The starting design is a 93-residue minibinder that lays its third and fourth helices against a mostly helical surface of the DUF4145 domain-containing protein from Lacipirellula parvula.

Target: MFIVAPCYKPPKKKSKAWPKLECPPIDGDLLVDARALYDGGNLVAAAMTARVEIERQLTTLALKYPKFGSGWQGIGRTAVWLFDRRILRSNTFDSVMAAADVGNRAAHGQLVTKTEVLNMLGAVESLRYTVRRKGGVA

Starting design: MSLIDDLKAVAEEILEIVRENRPITEEFMRKLRRAARRVKREVKSYSPEEQEVISYTGNFFNLAADYEGDPASYPSMEFEAENYLKELDKLQQ

Co-folded model of the target and the binder:
């Protein structure tokens, strides 16, 4: 209920600030999963799985740069920030931006093609390569 | 030689490179860049179905832009090239 009676005051919150940007570990490999979905013809599921991995890789990369800040800003804004600072190369940036478009269309129930999803899987790998080149953070 | 044949030849060569764990050479990178430029010049002359596949810019085309191949990425390039070849083959059925 956002409907706030004029006198309502929320309880004191436990945390003092917004949650930090984090990249929680997962079991398995989302790129492997996305490829299996692609091979099986489930293009929407492949795109959504690939989108999650793109967000995880961008988060991992952004966490190496304290000036990025602590809040998630979405694939597009995060990729632009990294590109402006020369952390992403132009072809990886272009691939990530195209993949964001494919993922947005898939998430809204719009059609995505087999070729578009194949390109999106390639963007995941290009981004992983960039993260490896910039050194890992455990 | 058709654009589709050129794209298939490039994808087949990357498969050889990655399966034999050979280094990606500047000679090969020039082939990739030439194929990418040819796509930009010619894609509009193809049917809409063909344009969708020909406009594909998979991971191995990214090697032509700014990256040299990383052997750790070779399994991904193999996946991309194998699947691109399947899509190109459909255009020639």
């Amino acid at each position: 209920m956002f409907i706030v009676a004029p006198c309502y005051k929320p309880p004191k919150k436990k945390s003092k600030a917004w949650p930090k940007l984090e990249c929680p570990p997962i079991d398995g490999d989302l790129l492997v999963d996305a490829r299996a979905l692609y091979d099986g013809g489930n293009l929407v599921a492949a795109a959504m799985t690939a989108r999650v991995e793109i967000e995880r890789q961008l988060t991992t990369l952004a966490l190496k740069y304290p000036k990025f800040g602590s809040g998630w800003q979405g694939i597009g804004r995060t990729a632009v920030w990294l590109f402006d600072r020369r952390i992403l190369r132009s072809n990886t940036f272009d691939s990530v931006m195209a993949a964001a478009d494919v993922g947005n269309r898939a998430a809204h129930g719009q059609l995505v093609t087999k070729t578009e999803v194949l390109n999106m899987l390639g963007a995941v790998e290009s981004l992983r390569y960039t993260v490896r080149r910039k050194g890992g953070v455990a | 030689m058709s654009l589709i044949d050129d794209l298939k030849a490039v994808a087949e060569e990357i498969l050889e490179i990655v399966r034999e764990n050979r280094p990606i050479t500047e000679e090969f990178m020039r082939k990739l860049r030439r194929a990418a430029r040819r796509v930009k010049r010619e894609v509009k002359s193809y049917s809409p179905e063909e344009q969708e596949v020909i406009s594909y810019t998979g991971n191995f085309f990214n090697l032509a832009a700014d990256y040299e191949g990383d052997p750790a990425s070779y399994p991904s390039m193999e996946f991309e090239a194998e699947n691109y070849l399947k899509e190109l083959d459909k255009l020639q059925q």

Binder helix 3 runs past target T115, N119, G122 and N91, while helix 4 covers target R35, Y38, L118 and L121. All structures and binding outcomes here are predictions, with no experimental measurement behind them. Each trial mutates the baseline, the best design so far. Mutations always refer to the binder.

## Trial 1: Y56F/N83D

Binder Y56 rests on target T115, L118 and N119, and binder N83 on target Y38 and L118. For binding, the pair is predicted to be strongly unfavorable.

No reliable pose emerges. Losing the tyrosine hydroxyl could matter, as could placing a charge against a hydrophobic patch, but the two effects cannot be separated.

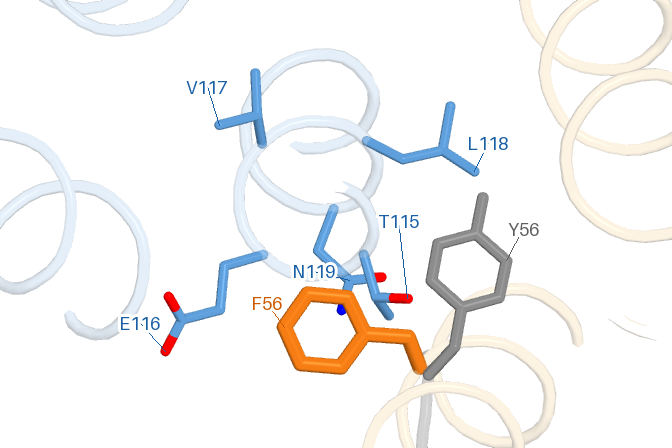
Y56F overlaid on the baseline pose near target T115, L118 and N119, with the old side chain gray, the new one orange and target residues blue. Each close-up shows one of several predicted models, with close polar atoms joined by dashes; some don't hold up in repeat predictions, and the text doesn't count them.

## Trial 2: N59F/D66H

On helix 3, N59 lies against target G122 and D66 against target R89. The binder with N59F/D66H is predicted to underperform the baseline by far.

Its placement is uncertain. Phenylalanine may crowd the target helix, while histidine gives up a negative charge suited to arginine.

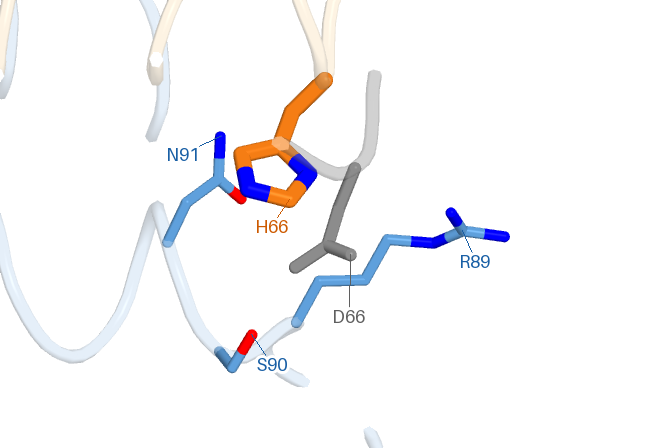
D66H overlaid on the baseline pose beside target R89 and N91.

## Trial 3: N59Y

Here only the asparagine facing target G122 changes. The N59Y mutant is expected to bind much less avidly than the baseline.

It has no dependable pose. Glycine lets a neighboring helix approach closely, so an aromatic ring probably does not fit here, which could also explain trial 2.

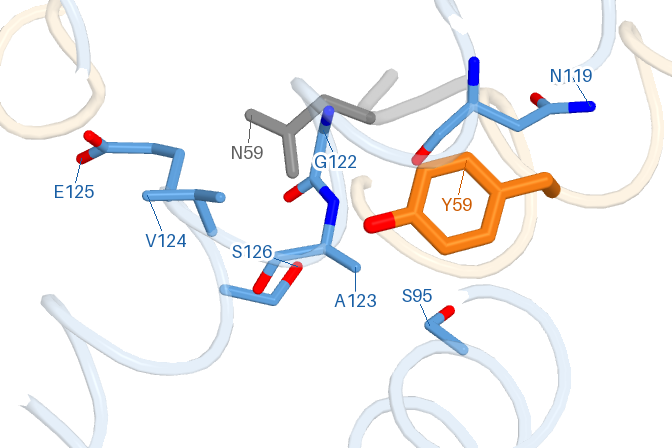
N59Y overlaid on the baseline pose near target N119, G122 and A123.

## Trial 4: A72D/F79A

Binder A72 only grazes target E125 and R132, whereas binder F79 nestles among target R35, Y38, L118 and L121. The A72D/F79A change sharply decreases predicted affinity.

The complex cannot be modelled with confidence. Removing the ring likely uncovers a hydrophobic patch, though the aspartate near target E125 may contribute.

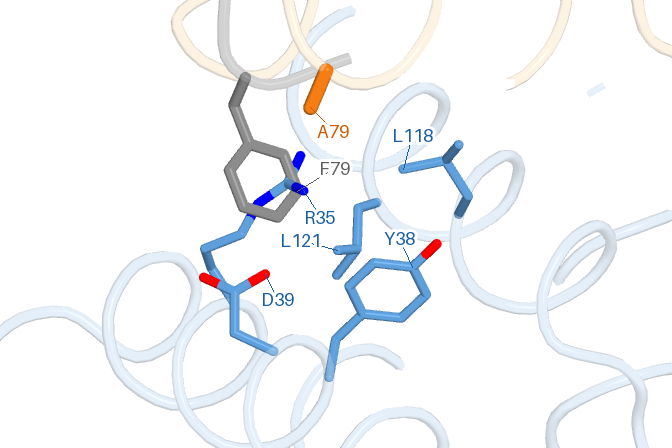
F79A beside target R35, Y38, L118 and L121.

## Trial 5: E52L/N59F

Binder E52 hydrogen-bonds to target T113 and touches T115, while binder N59 meets target G122. E52L/N59F yields a binder predicted to grip far less firmly than the baseline.

No convincing pose results. Leucine cannot make the hydrogen bond, but the ring at 59 may be explanation enough.

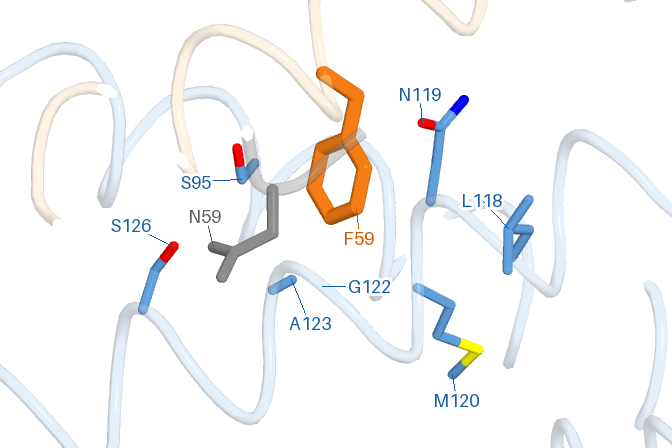
N59F overlaid on the baseline pose near target N119, G122 and A123.

## Trial 6: F79K/E87W

F79 covers the target patch around Y38 and L121, and binder E87 lies against target K114. The computed effect of F79K/E87W on binding is very unfavorable.

The docking is unresolved. Lysine would bring positive charge to a largely nonpolar site beside target R35, and tryptophan replaces an acid next to a target lysine. Either could hurt.

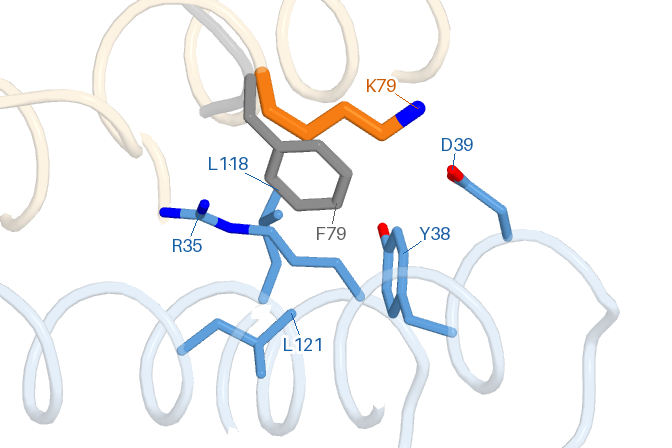
F79K overlaid on the baseline pose among target R35, Y38, L118 and L121.

## Trial 7: S76R

Binder S76 hydrogen-bonds to target R35 and E125. The binder with S76R falls far short of the baseline in predicted binding.

No trustworthy pose is found. Arginine might seem a good partner for target E125, but the space probably suits a small residue, and target R35 could repel it.

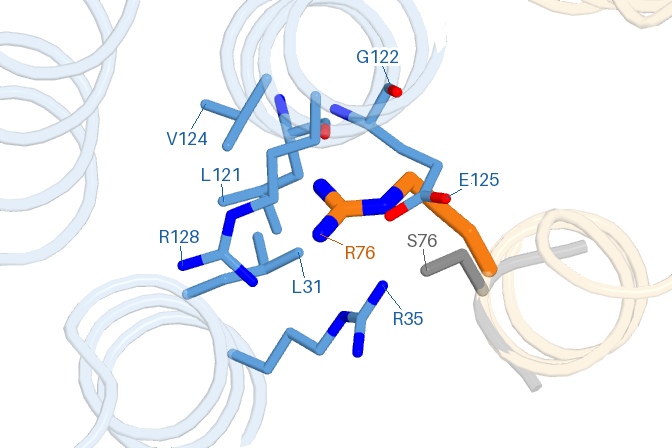
S76R overlaid on the baseline pose near target R35, E125 and R128.

## Trial 8: E52H/S73H

Binder E52 bonds to target T113 and touches T115, while binder S73 hardly reaches target E125 and R132. The E52H/S73H mutant is expected to bind much more avidly, and becomes the baseline.

H52 keeps the bond to target T113 and leans on E116. H73 hydrogen-bonds to target E125 and packs against it and Y129. The longer reach at 73 plausibly helps, as might removing an acid near target E116, but neither mutation is tested alone.

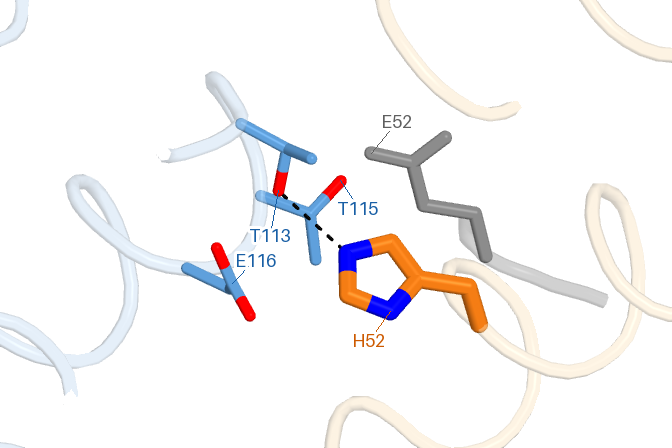
E52H beside target T113, T115 and E116.

## Trial 9: Y56A/F79R

In the baseline, Y56 covers target T115, L118 and N119, and F79 covers target R35, Y38, L118 and L121. Y56A/F79R greatly lowers the binder's predicted affinity.

No pose is credible. Both rings around target L118 are gone, probably taking much of the hydrophobic packing with them.

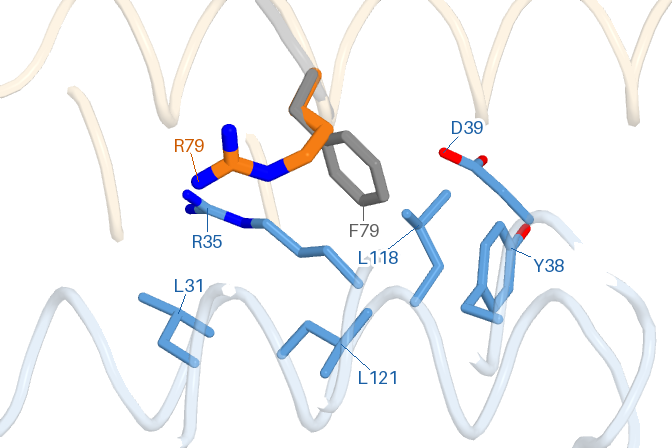
F79R overlaid on the baseline pose among target R35, Y38, L118 and L121.

## Trial 10: E68T/A72N

Binder E68, in a loop, just brushes target Y129, and binder A72 brushes target E125. E68T/A72N yields a binder modelled to grip less firmly than the baseline.

T68 packs against target Y129, while N72 finds no stable partner. Binder E87 trades its contact with target K114 for a hydrogen bond to T115. These contacts do not clearly explain the decline, though losing an acid near target R133 might.

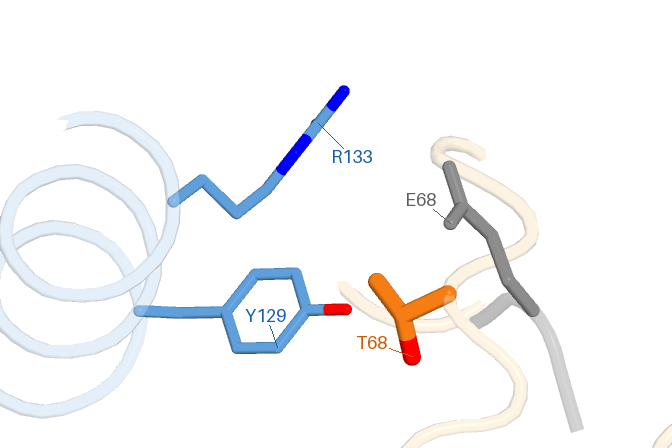
E68T near target Y129 and R133.

## Trial 11: E80Y

Binder E80 touches target L118 and G122 and hydrogen-bonds to the G122 backbone. E80Y is predicted to be strongly favorable and is carried forward.

Y80 packs on target L121 and G122, bonding to R35 and the L121 backbone. Binder L63 and D66 now engage target N91, and binder Y67 reaches target E125, although H52 loses its contacts. A neutral residue that can still hydrogen-bond probably suits this largely nonpolar site better than an acid near target E125.

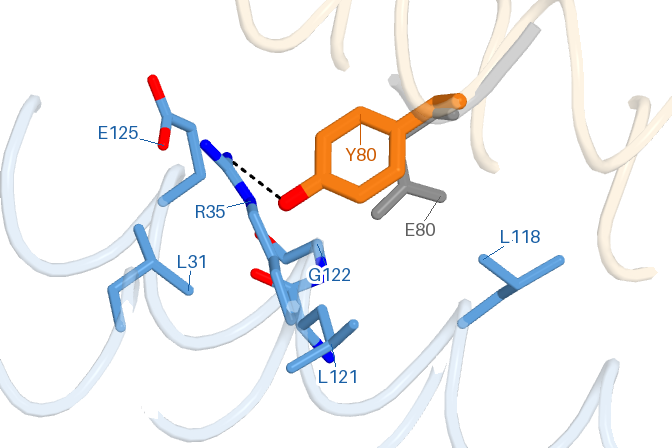
E80Y among target R35, L121, G122 and E125.

## Trial 12: Y84I

Binder Y84 lies on target T115 and L118. The binder with Y84I is computed to trail the baseline badly.

It lacks a reliable pose. Hydrophobicity alone seems insufficient: the shorter, branched isoleucine probably cannot cover the same surface as the ring.

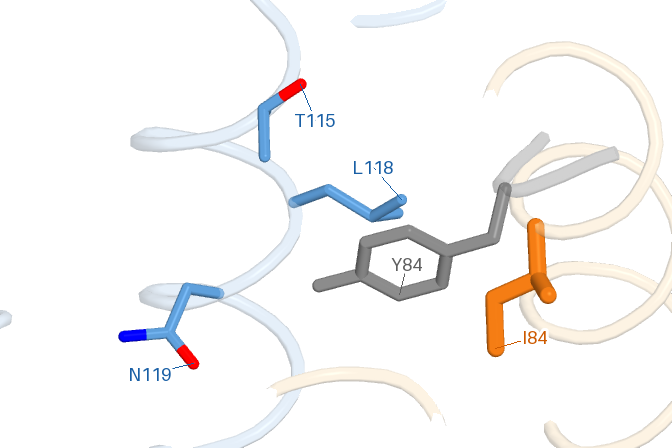
Y84I beside target T115, L118 and N119.

## Trial 13: Y56N/S76Y

Binder Y56 now rests on target T115, E116 and N119, and binder S76 bonds to target E125. The Y56N/S76Y mutant should, by prediction, bind far less avidly than the baseline.

N56 hydrogen-bonds to target N119 but loses the ring's packing, and Y76 touches target E125 without bonding. Helix 3 also loses contacts with target S95 and N91. Less bulk at 56, more at 76, or both may shift the helices.

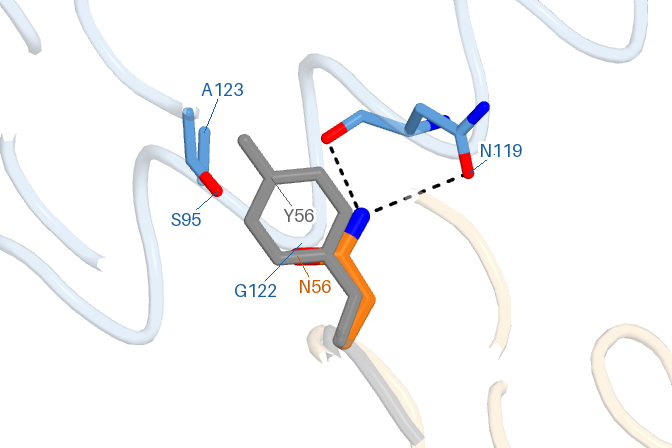
Y56N near target N119 and G122, with the baseline binder overlaid on the new pose.

## Trial 14: E87L

Binder E87 touches target K114 and T115. The E87L change markedly reduces computed affinity.

L87 retains only target T115. Helix 3 gains contacts with target E125 but loses others with E116, S95 and N91. The acid's attraction to target K114 may help hold the binder in register, consistent with trial 6.

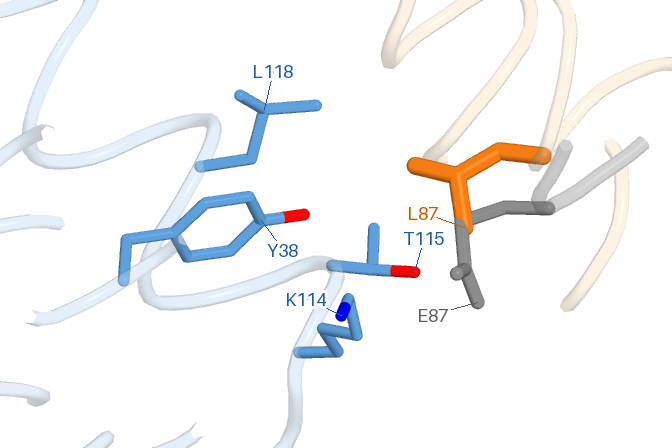
E87L beside target K114, T115 and L118.

## Trial 15: Y67Q

Binder Y67 packs against target E125, S126 and Y129 and bonds to the S126 backbone. Y67Q yields a binder predicted to grip about as firmly as the baseline, so it is not adopted.

Q67 keeps only target Y129, while binder E68 gains a salt bridge to target R133. The ring seems dispensable, perhaps because neighboring contacts compensate.

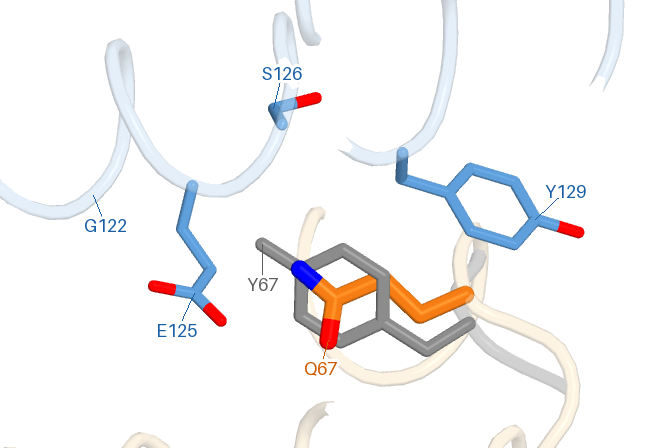
Y67Q near target E125, S126 and Y129.

## Trial 16: Y67M/Y80Q

Y67 lies along target E125, S126 and Y129, while Y80 covers target L121 and G122 and bonds to R35 and the L121 backbone. The pair is computed to be favorable for binding and joins the baseline.

M67 preserves the tyrosine's packing, and Q80 hydrogen-bonds to the backbone of target L118. Binder H52 regains target T113 and E116, and binder E68 bonds to target Y129, though binder S76 and N83 lose hydrogen bonds. Flexible side chains may let the helices settle better, but credit cannot be divided. Like tyrosine, glutamine keeps position 80 neutral and able to hydrogen-bond.

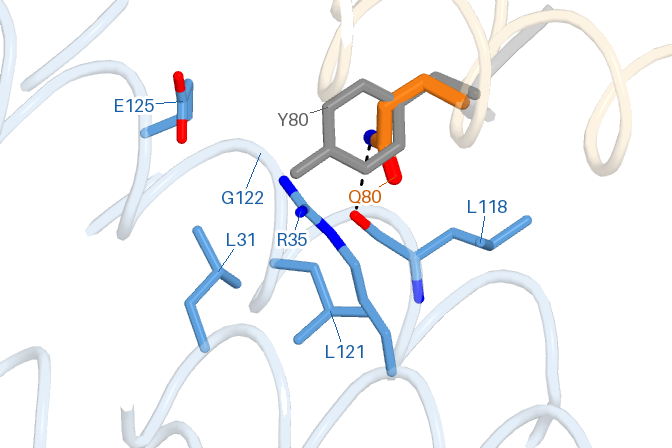
Y80Q among target R35, L118, L121 and G122.

## Trial 17: H52E/N83Q

Binder H52 bonds to target T113 and touches E116, while binder N83 rests on target Y38 and L118. The binder with H52E/N83Q roughly matches the baseline in predicted binding and is not kept.

E52 bonds to target T113 and T115 but sits near the like-charged E116. Q83 packs as asparagine did, and binder E68 gains a salt bridge to target R89. Unless the mutations offset each other, position 52 tolerates either residue, hinting that H73 mattered more in trial 8.

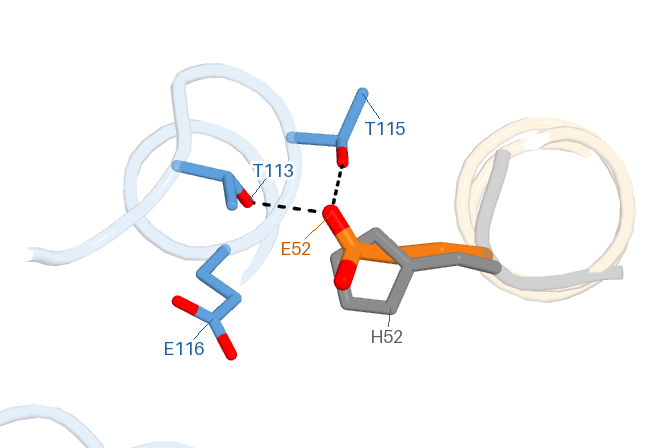
H52E beside target T113, T115 and E116.

## The resulting design

The overall best comes from trial 16 and carries E52H/Y67M/S73H/E80Q. It has a confidently modelled interface and far better predicted binding than the starting design.

Final design: MSLIDDLKAVAEEILEIVRENRPITEEFMRKLRRAARRVKREVKSYSPEEQHVISYTGNFFNLAADMEGDPAHYPSMEFQAENYLKELDKLQQ

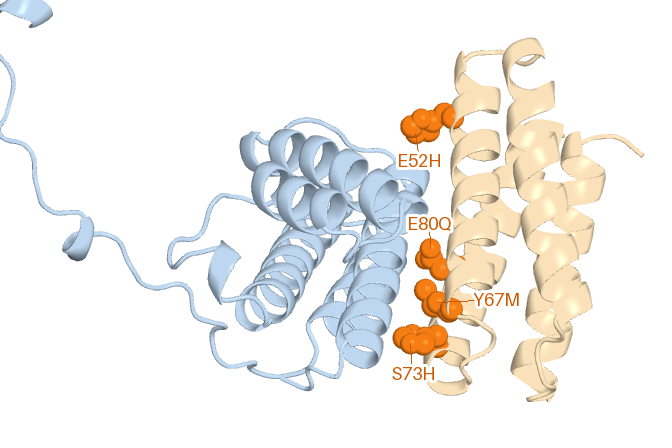
The final complex, with the target pale blue, the binder pale orange and side chains that differ from the start as orange spheres.

## What the target wants

The predictions favor aromatic cover around target L118, supplied by binder Y56, F79 and Y84. Every replacement tried does poorly, though only Y84 is tested alone. They also favor compact polar residues at binder 59 and 76, and a neutral hydrogen-bonding residue at 80. Histidine at 73 reaches target E125, Y129 and R132, with methionine at 67 packing nearby. Binder 52 appears to accept histidine or glutamate, and 83 either amide.

Around the rim, the modelled interface pairs binder acids with target bases: D66 with R89, E68 with R133, D70 with R132 and E87 with K114. Of these, only E87 is tested alone. The predictions argue against bulk at binder 59 or 76, charge at 79 or 80, and a hydrophobic residue at 87.